Mutating a minibinder against bacterial acylphosphatase

The target is a bacterial acylphosphatase: MKRKLAARVSGRVQGVGYRYFARETAVMLGLGGFARNLPGGDVEVEAEGERESLERLLEALRKGPPASRVSGVEAEWSEPEGGNAAGAGFRILF

The starting binder is: SELEKAAKYILKNYPITEEELEELIKHAKKLIREYKKAKKKLSKKEREKEKKKLFKKLVNNFIDYALLSRKDAERLADELLKKYAN

Modelled complex:
Amino acid sequence: MKRKLAARVSGRVQGVGYRYFARETAVMLGLGGFARNLPGGDVEVEAEGERESLERLLEALRKGPPASRVSGVEAEWSEPEGGNAAGAGFRILF
Amino acid sequence: SELEKAAKYILKNYPITEEELEELIKHAKKLIREYKKAKKKLSKKEREKEKKKLFKKLVNNFIDYALLSRKDAERLADELLKKYAN
């Protein structure tokens, strides 16, 4: 079933390849969406797709790439908006 | 120019297309332009603080977009600031 995941990732997560990691993971899982650095040091990730694939993305986000140190992930689930469908791709936003 | 040399080095050594690097640099130039407008209202100390924040943001974007090493990201950010910030 299609869902939307909105995640806020905290820790040492900016400037460590996190957005690249998020994009590569989401693409592998067939998810659309984006990853963005927030002013306070967190990374925002939004994704849409199959619930099971989103759960796999969330698990990967908790681990992060080797250079990161994730201290927490706050996740919210909602109905898909359609604009982040897998066909639209996954983007790194600035 | 030194900026052109830095850009060519990155295209050779990192998994980024020419089009992607152009977009990354275009965004960096936008951030620098915004800094230049804002600094007119800032004290000398405030300008230095904001320039350090800008530098860090550029470096983070370069690392997070194409996995640049910190050294290479800082070189590119330095060259952009030299050419466009003042």
């Amino acid at each position: 079933m299609k869902r939307k995941l909105a995640a806020r990732v905290s820790g040492r997560v900016q400037g460590v390849g996190y957005r690249y990691f998020a994009r590569e993971t989401a693409v592998m899982l067939g998810l659309g969406g984006f990853a963005r650095n927030l002013p306070g040091g967190d990374v925002e990730v939004e994704a849409e797709g199959e619930r099971e694939s989103l759960e796999r993305l969330l698990e990967a986000l908790r681990k992060g790439p080797p250079a990161s140190r994730v201290s927490g992930v706050e996740a919210e689930w909602s109905e898909p908006e359609g604009g982040n469908a897998a066909g639209a791709g996954f983007r790194i936003l600035f | 120019s030194e900026l052109e040399k830095a850009a060519k080095y990155i295209l050779k050594n990192y998994p980024i297309t020419e089009e992607e690097l152009e977009e990354l640099i275009k965004h960096a130039k936008k951030l620098i332009r915004e800094y230049k407008k804002a600094k007119k209202k800032l004290s000398k100390k405030e300008r230095e603080k904001e320039k350090k924040k800008l530098f860090k943001k550029l470096v983070n974007n370069f690392i997070d977009y194409a996995l640049l090493s910190r050294k290479d990201a800082e070189r590119l950010a330095d060259e952009l600031l030299k050419k466009y910030a003042n």

All structures and effects on binding described here come from computation, not measurement.

The first variant carries the binder mutations Ile63Lys, Asp64Glu, Tyr65Arg and Arg70Ser. Ile63 rests against target Gly15 and Val16, Tyr65 covers target Ile92 and Phe94, and Arg70 grazes target Gly15. Asp64 hydrogen-bonds to the target's Asn37 and its backbone at Gly15 through Tyr18 and Tyr20, and forms a salt bridge with its Arg19. Predicted affinity falls sharply, so the starting design remains the parent, the best design so far. No reliable binding mode emerges. Placing charges on nonpolar contacts and lengthening a closely held aspartate could both contribute.

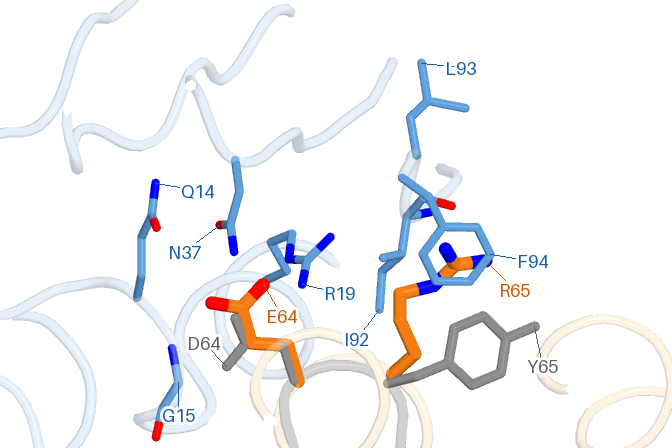
Asp64Glu and Tyr65Arg are overlaid on the parent's pose near target Gly15, Arg19 and Phe94, with old side chains gray, new ones orange and target residues blue. Here and below, any dashes link polar atoms that lie close in one sampled model; a bond that most other predictions lack is treated as absent in the text.

The next variant combines Pro15Asp, Asn61Gly, Ile63Leu and Leu67Phe. Binder Pro15 brushes target Tyr20, against which Leu67 lies. Asn61 hydrogen-bonds to target Arg19 and touches target Phe94, while Ile63 meets the target's Gly15 loop. Predicted affinity is far lower, and the binder's placement becomes uncertain. Glycine removes a bonding side chain and may loosen the binder's third helix, although the reshaped nonpolar residues may also fit poorly.

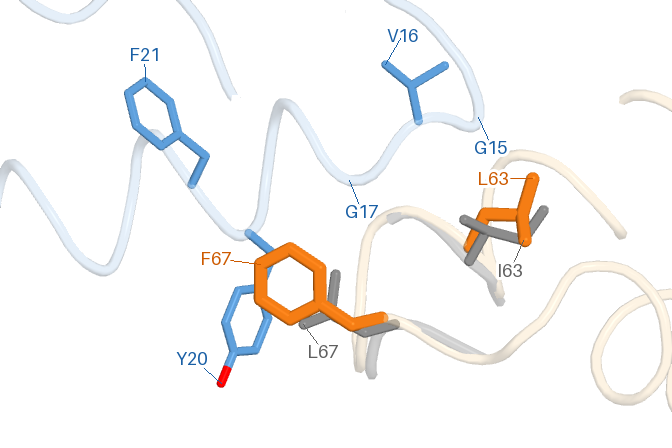
Leu67Phe and Ile63Leu are superimposed on the parent's pose beside target Gly15, Val16 and Tyr20.

Lys5Glu, Ala6Asn and Glu23Ile alter residues in the binder's first two helices that have no lasting contact with the target. Predicted affinity is essentially unchanged, and the parent stays. The new side chains do not engage the target either, which probably explains the tolerance.

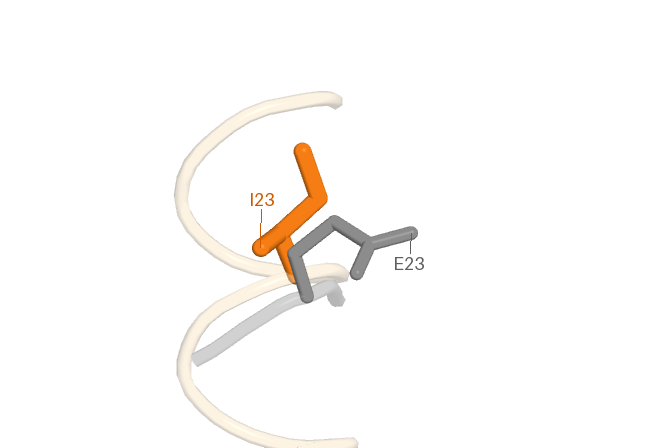
Glu23Ile is shown with no target residue close enough to draw.

Asn60His, Asp64Met and Leu67Phe replace, respectively, a contact with target Gly15, the carboxylate held by the target's loop and Arg19, and a contact with target Tyr20. A large drop in predicted affinity follows, with no dependable model of the complex. Methionine cannot reproduce the aspartate's polar bonds, a plausible cause that the accompanying mutations leave unproven.

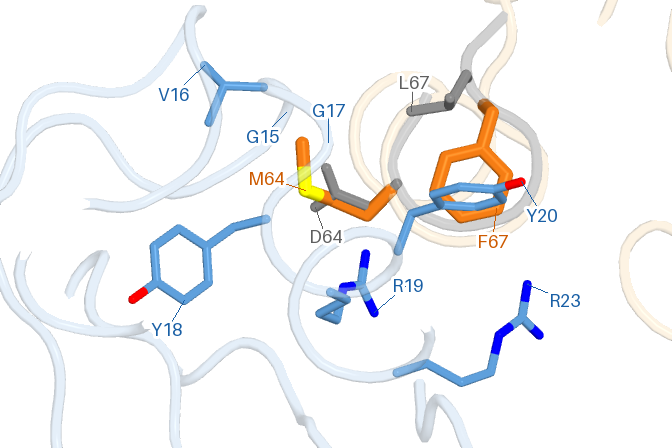
Asp64Met and Leu67Phe are laid onto the parent's pose near target Gly15 through Tyr20.

Another variant joins His27Phe, Asn61Phe, Ile63Met and Asp64Glu. In the parent, His27 and Asn61 touch target Phe94, Asn61 and Asp64 bond to target Arg19, and Ile63 and Asp64 meet the target's loop. Predicted affinity falls steeply, and the new contacts cannot be assigned. Glutamate preserves the charge at position 64, but its extra methylene may misplace the carboxylate, while phenylalanine at 61 cannot supply the asparagine's hydrogen bond.

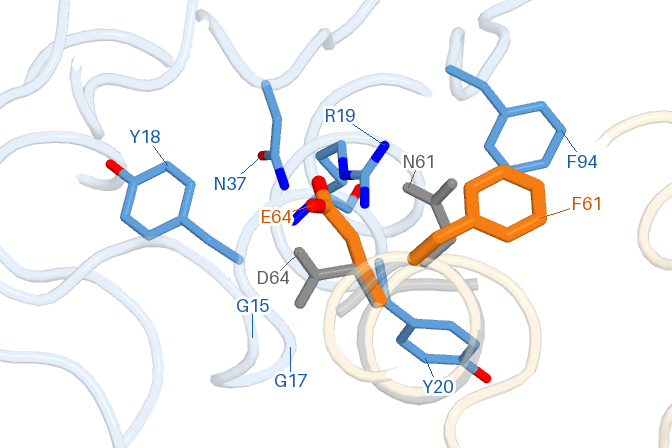
Asp64Glu and Asn61Phe appear on the parent's pose with target Gly15, Arg19, Asn37 and Phe94.

Leu24Val, Asn60Gln and Asn61Glu come next. Leu24 lies against target Phe94, Asn60 against target Gly15, and Asn61 meets both Arg19 and Phe94 of the target. Predicted affinity is much lower. Val24 and Gln60 keep the old packing, Gln60 adds a hydrogen bond to target Gln14, and Glu61 forms a salt bridge with target Arg19 but leaves target Phe94. New polar bonds thus need not bring a net gain, perhaps because the longer side chains fit less snugly.

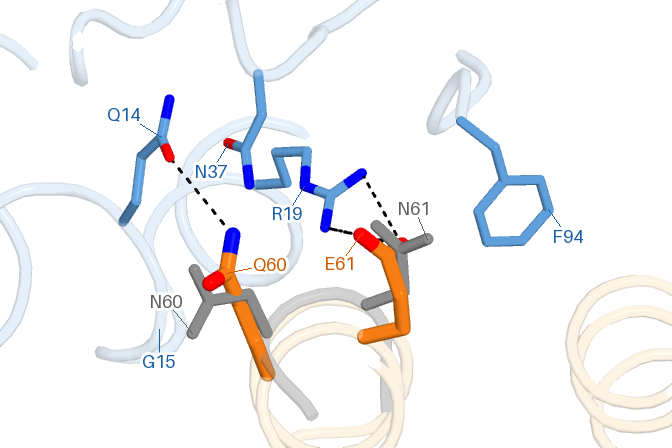
Asn60Gln and Asn61Glu are shown with target Gln14, Gly15, Arg19 and Phe94.

Glu18Lys changes a binder residue outside the interface, while Asn61Asp changes the partner of target Arg19 and Phe94. Predicted affinity rises, and this variant becomes the parent. Binder Lys18 makes no persistent contact, whereas Asp61 turns the hydrogen bond with target Arg19 into a salt bridge and still touches target Phe94. Aspartate probably helps by adding charge without the extra length of glutamate, though a contribution from Lys18 cannot be excluded.

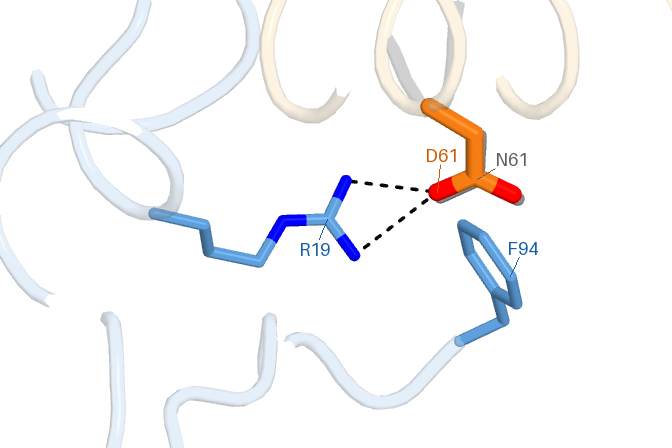
Asn61Asp is shown beside target Arg19 and Phe94.

On this parent, His27Ala, Leu31Lys and Asn60Asp are made together. His27 touches target Phe94, Leu31 has no regular target partner, and Asn60 rests on target Gly15. Predicted affinity is higher, and all three mutations are carried forward. Ala27 and Lys31 both contact target Phe94, while Asp60 stays on target Gly15 and bonds through its own backbone to target Arg19. Another short acid near that arginine may be favorable, but the altered packing around the phenylalanine could matter too.

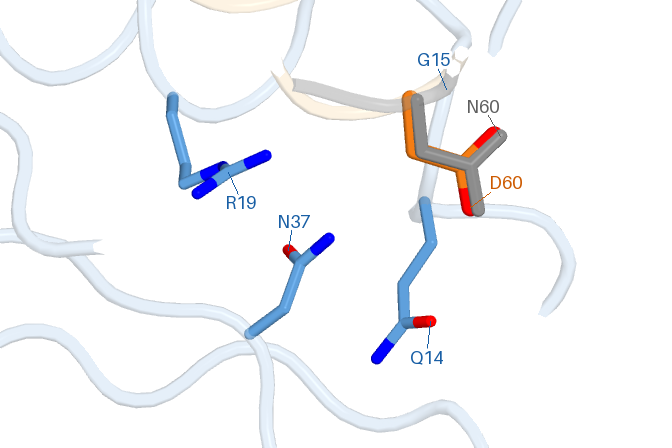
Asn60Asp is shown among target Gln14, Gly15, Arg19 and Asn37.

Asp64Tyr and Leu67Tyr replace the aspartate bonded to the target's loop and Arg19, and the leucine beside target Tyr20. Predicted affinity falls far below the parent's, and no convincing complex is found. A bulky, neutral ring seems ill suited to a site that surrounds a small anion with backbone groups, and the second ring may add crowding.

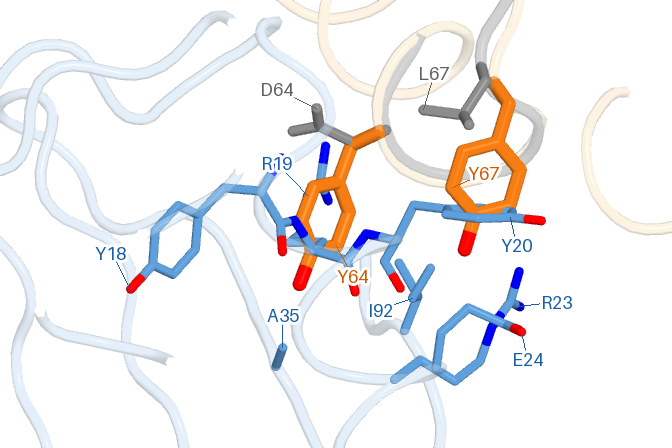
Asp64Tyr and Leu67Tyr are overlaid on the parent's pose near target Arg19, Tyr20 and Arg23.

Pro15Lys, Lys36Ala and Lys37Glu affect a binder loop and the second helix, at positions with no sustained target contact in this parent. Predicted affinity holds about level, and the mutations are not kept. The replacements also stay clear of the target, suggesting that charge at these sites matters little.

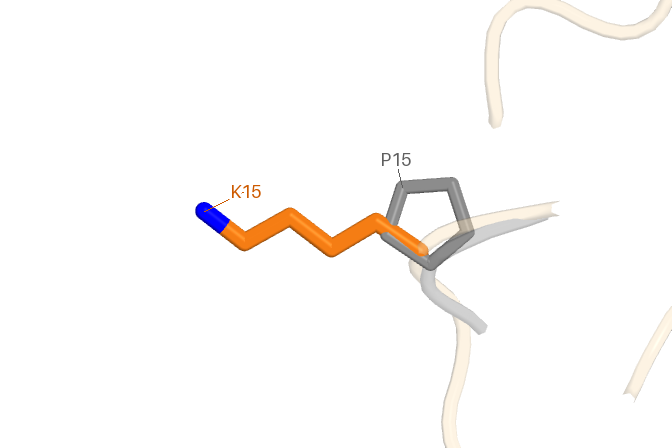
Pro15Lys is shown without target residues, as none lies near enough.

Leu24Phe and Leu67Phe exchange the leucines that touch target Phe94 and Tyr20, respectively. The result is a much lower predicted affinity, with the binding geometry in doubt. An aromatic partner does not necessarily call for another ring, and the smaller, more flexible leucine may fit better at one or both sites.

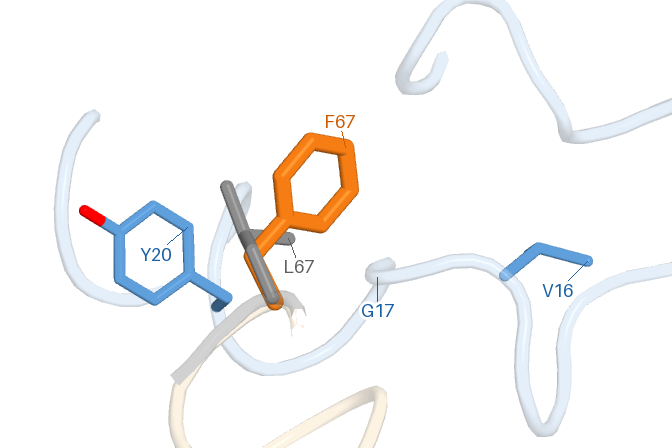
Leu67Phe is shown with target Val16, Gly17 and Tyr20.

Glu2Ile, Tyr9Phe, Leu21Val and Lys52Arg are spread over the binder's first three helices, and none of the original residues consistently touches the target. Predicted affinity rises, making this the new parent. The new residues also lack direct contacts, but the interface shifts elsewhere. Binder Glu20 gains a salt bridge with target Arg23, and binder Lys56 a hydrogen bond to target Gln14. Meanwhile, binder Lys31 leaves target Phe94, and binder Tyr65 loses a backbone hydrogen bond to target Arg23. The helices may settle differently, but the contacts do not reveal which mutation is responsible.

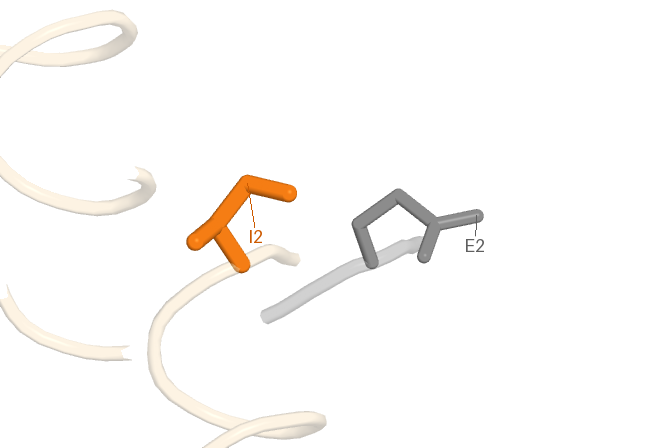
Glu2Ile is shown with the old binder laid onto the new pose and no target residue within drawing range.

Asp60Tyr and Tyr65Ile follow. Asp60 touches target Gln14 and Gly15 and makes a backbone bond to target Arg19, while Tyr65 covers target Ile92 and Phe94. Predicted affinity falls heavily. Both replacements keep their packing partners, but position 60 loses its bond to the arginine. Hydrogen bonds from binder Lys56 to target Gln14 and from binder Arg70 to the backbone of target Gly15 also disappear. The ring at 60 may disturb this polar network, and isoleucine may cover the nonpolar patch less fully.

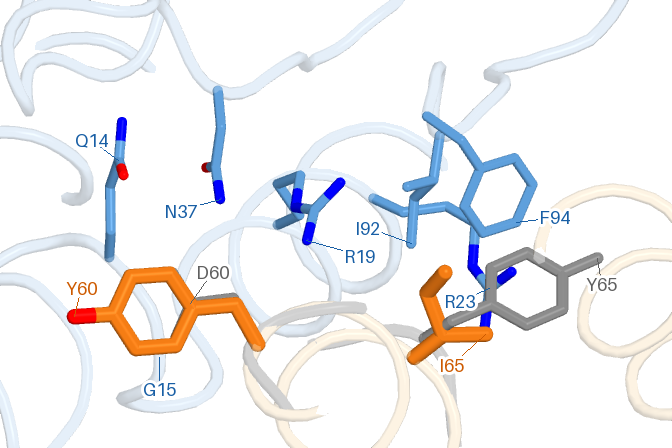
Asp60Tyr and Tyr65Ile are shown with target Gln14, Gly15, Arg19, Ile92 and Phe94.

Asp60Asn restores the starting residue beside target Gln14, Gly15 and Arg19, and Leu67Ala shortens the side chain on target Tyr20. Predicted affinity is far lower. Both positions retain their partners, and binder Asp64 gains a bond to the backbone of target Tyr18, although binder Lys56 loses its bond to target Gln14. Such modest contact changes hardly explain the drop, which may reflect lost charge at 60, reduced nonpolar surface at 67, or both.

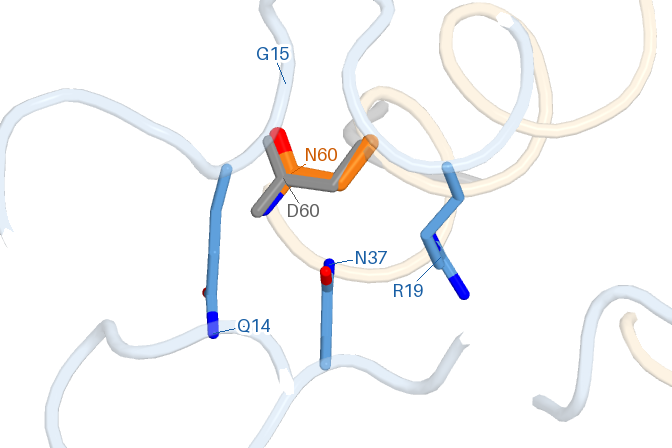
Asp60Asn is shown near target Gln14, Gly15, Arg19 and Asn37.

Asp60Lys, Asp61Tyr and Ile63Thr change two acids that contact target Arg19 and the isoleucine on target Gly15 and Val16. Predicted affinity falls a long way, leaving no well-defined complex. Removing both acids and adding a lysine probably makes this face less welcoming to the arginine, while threonine offers the loop less nonpolar surface.

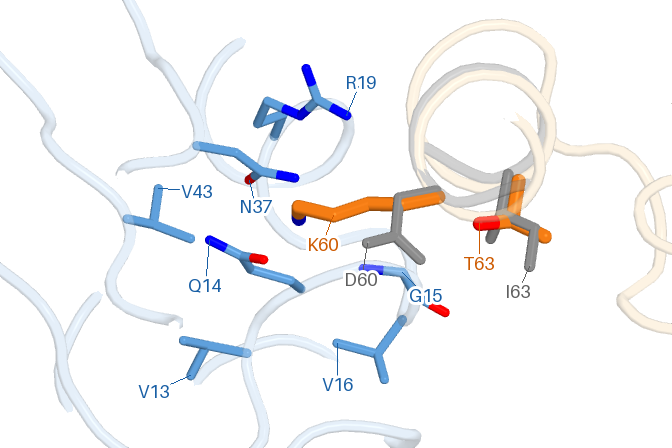
Asp60Lys and Ile63Thr are superimposed on the parent's pose by target Gln14, Gly15, Val16 and Arg19.

Glu23Trp and Asp60Leu replace a binder residue that only skims target Phe94 and the acid next to target Gln14, Gly15 and Arg19. This variant has much lower predicted affinity, and its docking is unresolved. Position 23 accepts isoleucine in an earlier variant, so suspicion falls on leucine in the polar surroundings of position 60, although tryptophan is much larger and could also interfere.

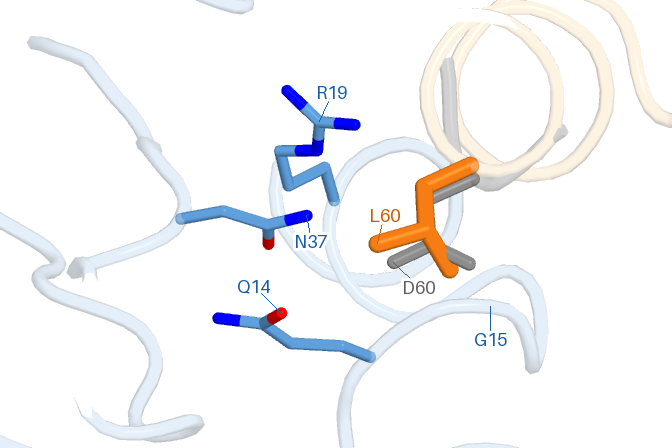
Asp60Leu is shown with target Gln14, Gly15, Arg19 and Asn37.

Asp61Trp, Ile63Leu, Asp64Met and Leu67Ile alter both residues that form salt bridges with target Arg19, along with those lying against target Val16 and Tyr20. Predicted affinity falls sharply. No trustworthy arrangement is obtained, plausibly because the target's arginine and loop backbone lose their carboxylate partners.

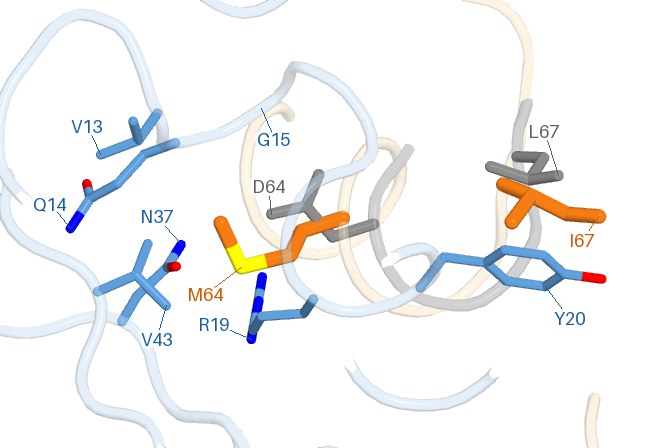
Asp64Met and Leu67Ile are laid onto the parent's pose near target Gly15, Arg19, Tyr20 and Asn37.

Glu20Trp, Ile63Thr and Tyr65Trp change the binder's salt bridge to target Arg23, its contact with target Gly15 and Val16, and its cover over target Ile92 and Phe94. Predicted affinity is far below the parent's, and the binder cannot be placed with assurance. Lost charge pairing, poorer loop packing and crowding by the tryptophans are all possible causes.

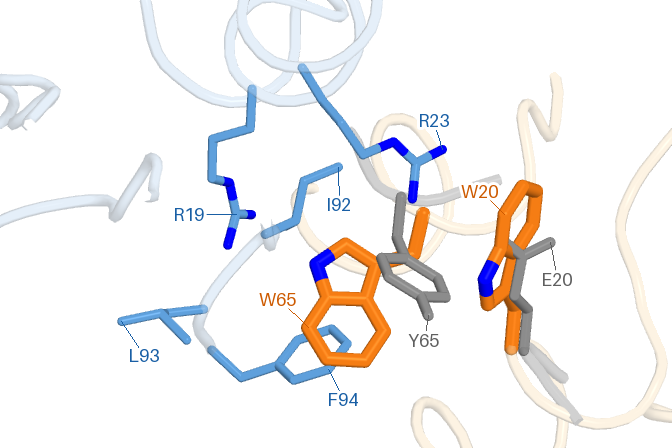
Tyr65Trp and Glu20Trp appear on the parent's pose with target Arg19, Arg23, Ile92 and Phe94.

The best design overall combines Glu18Lys and Asn61Asp, then His27Ala, Leu31Lys and Asn60Asp, and then Glu2Ile, Tyr9Phe, Leu21Val and Lys52Arg. Its predicted affinity is far higher than that of the starting binder, and its interface is modelled with confidence.

Its sequence is: SILEKAAKFILKNYPITKEEVEELIKAAKKKIREYKKAKKKLSKKEREKEKRKLFKKLVDDFIDYALLSRKDAERLADELLKKYAN

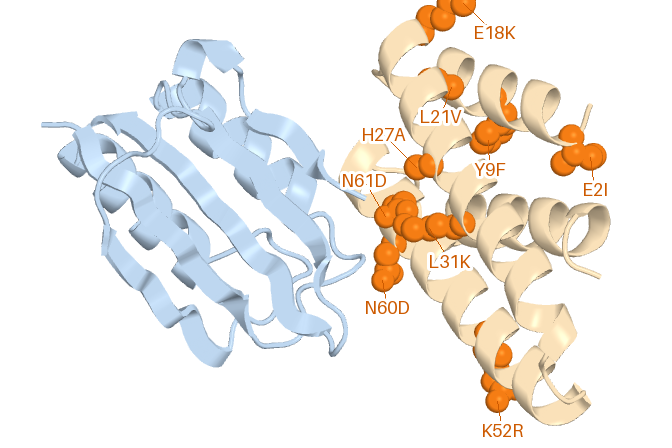
The whole final complex is shown with the target pale blue, the binder pale orange and side chains that differ from the start as orange spheres.

The predictions favor a binder that presents short acids from its third helix to the target's Gln14 to Gly17 loop and Arg19. Binder Asp64 bonds to the loop backbone and pairs with the arginine, Asp61 pairs with the same arginine while touching target Phe94, and Asp60 lies against the loop. Around them, the favored design has an acid at binder position 20 for target Arg23, and hydrogen-bond donors at 56 and 70 for target Gln14 and the backbone of target Gly15.

The predictions also favor closely sized packing residues: Ile63 on target Gly15 and Val16, Leu67 on target Tyr20, Tyr65 on target Ile92 and Phe94, and Leu24 and Ala27 on target Phe94. They disfavor variants that put longer, bulky or positive side chains at binder positions 60, 61 or 64, or that reshape 24, 63, 65 or 67, even conservatively. Because these mutations all come in groups, the evidence is stronger for the pattern than for any single residue: a compact cluster of aspartates, bordered by well-fitted nonpolar contacts.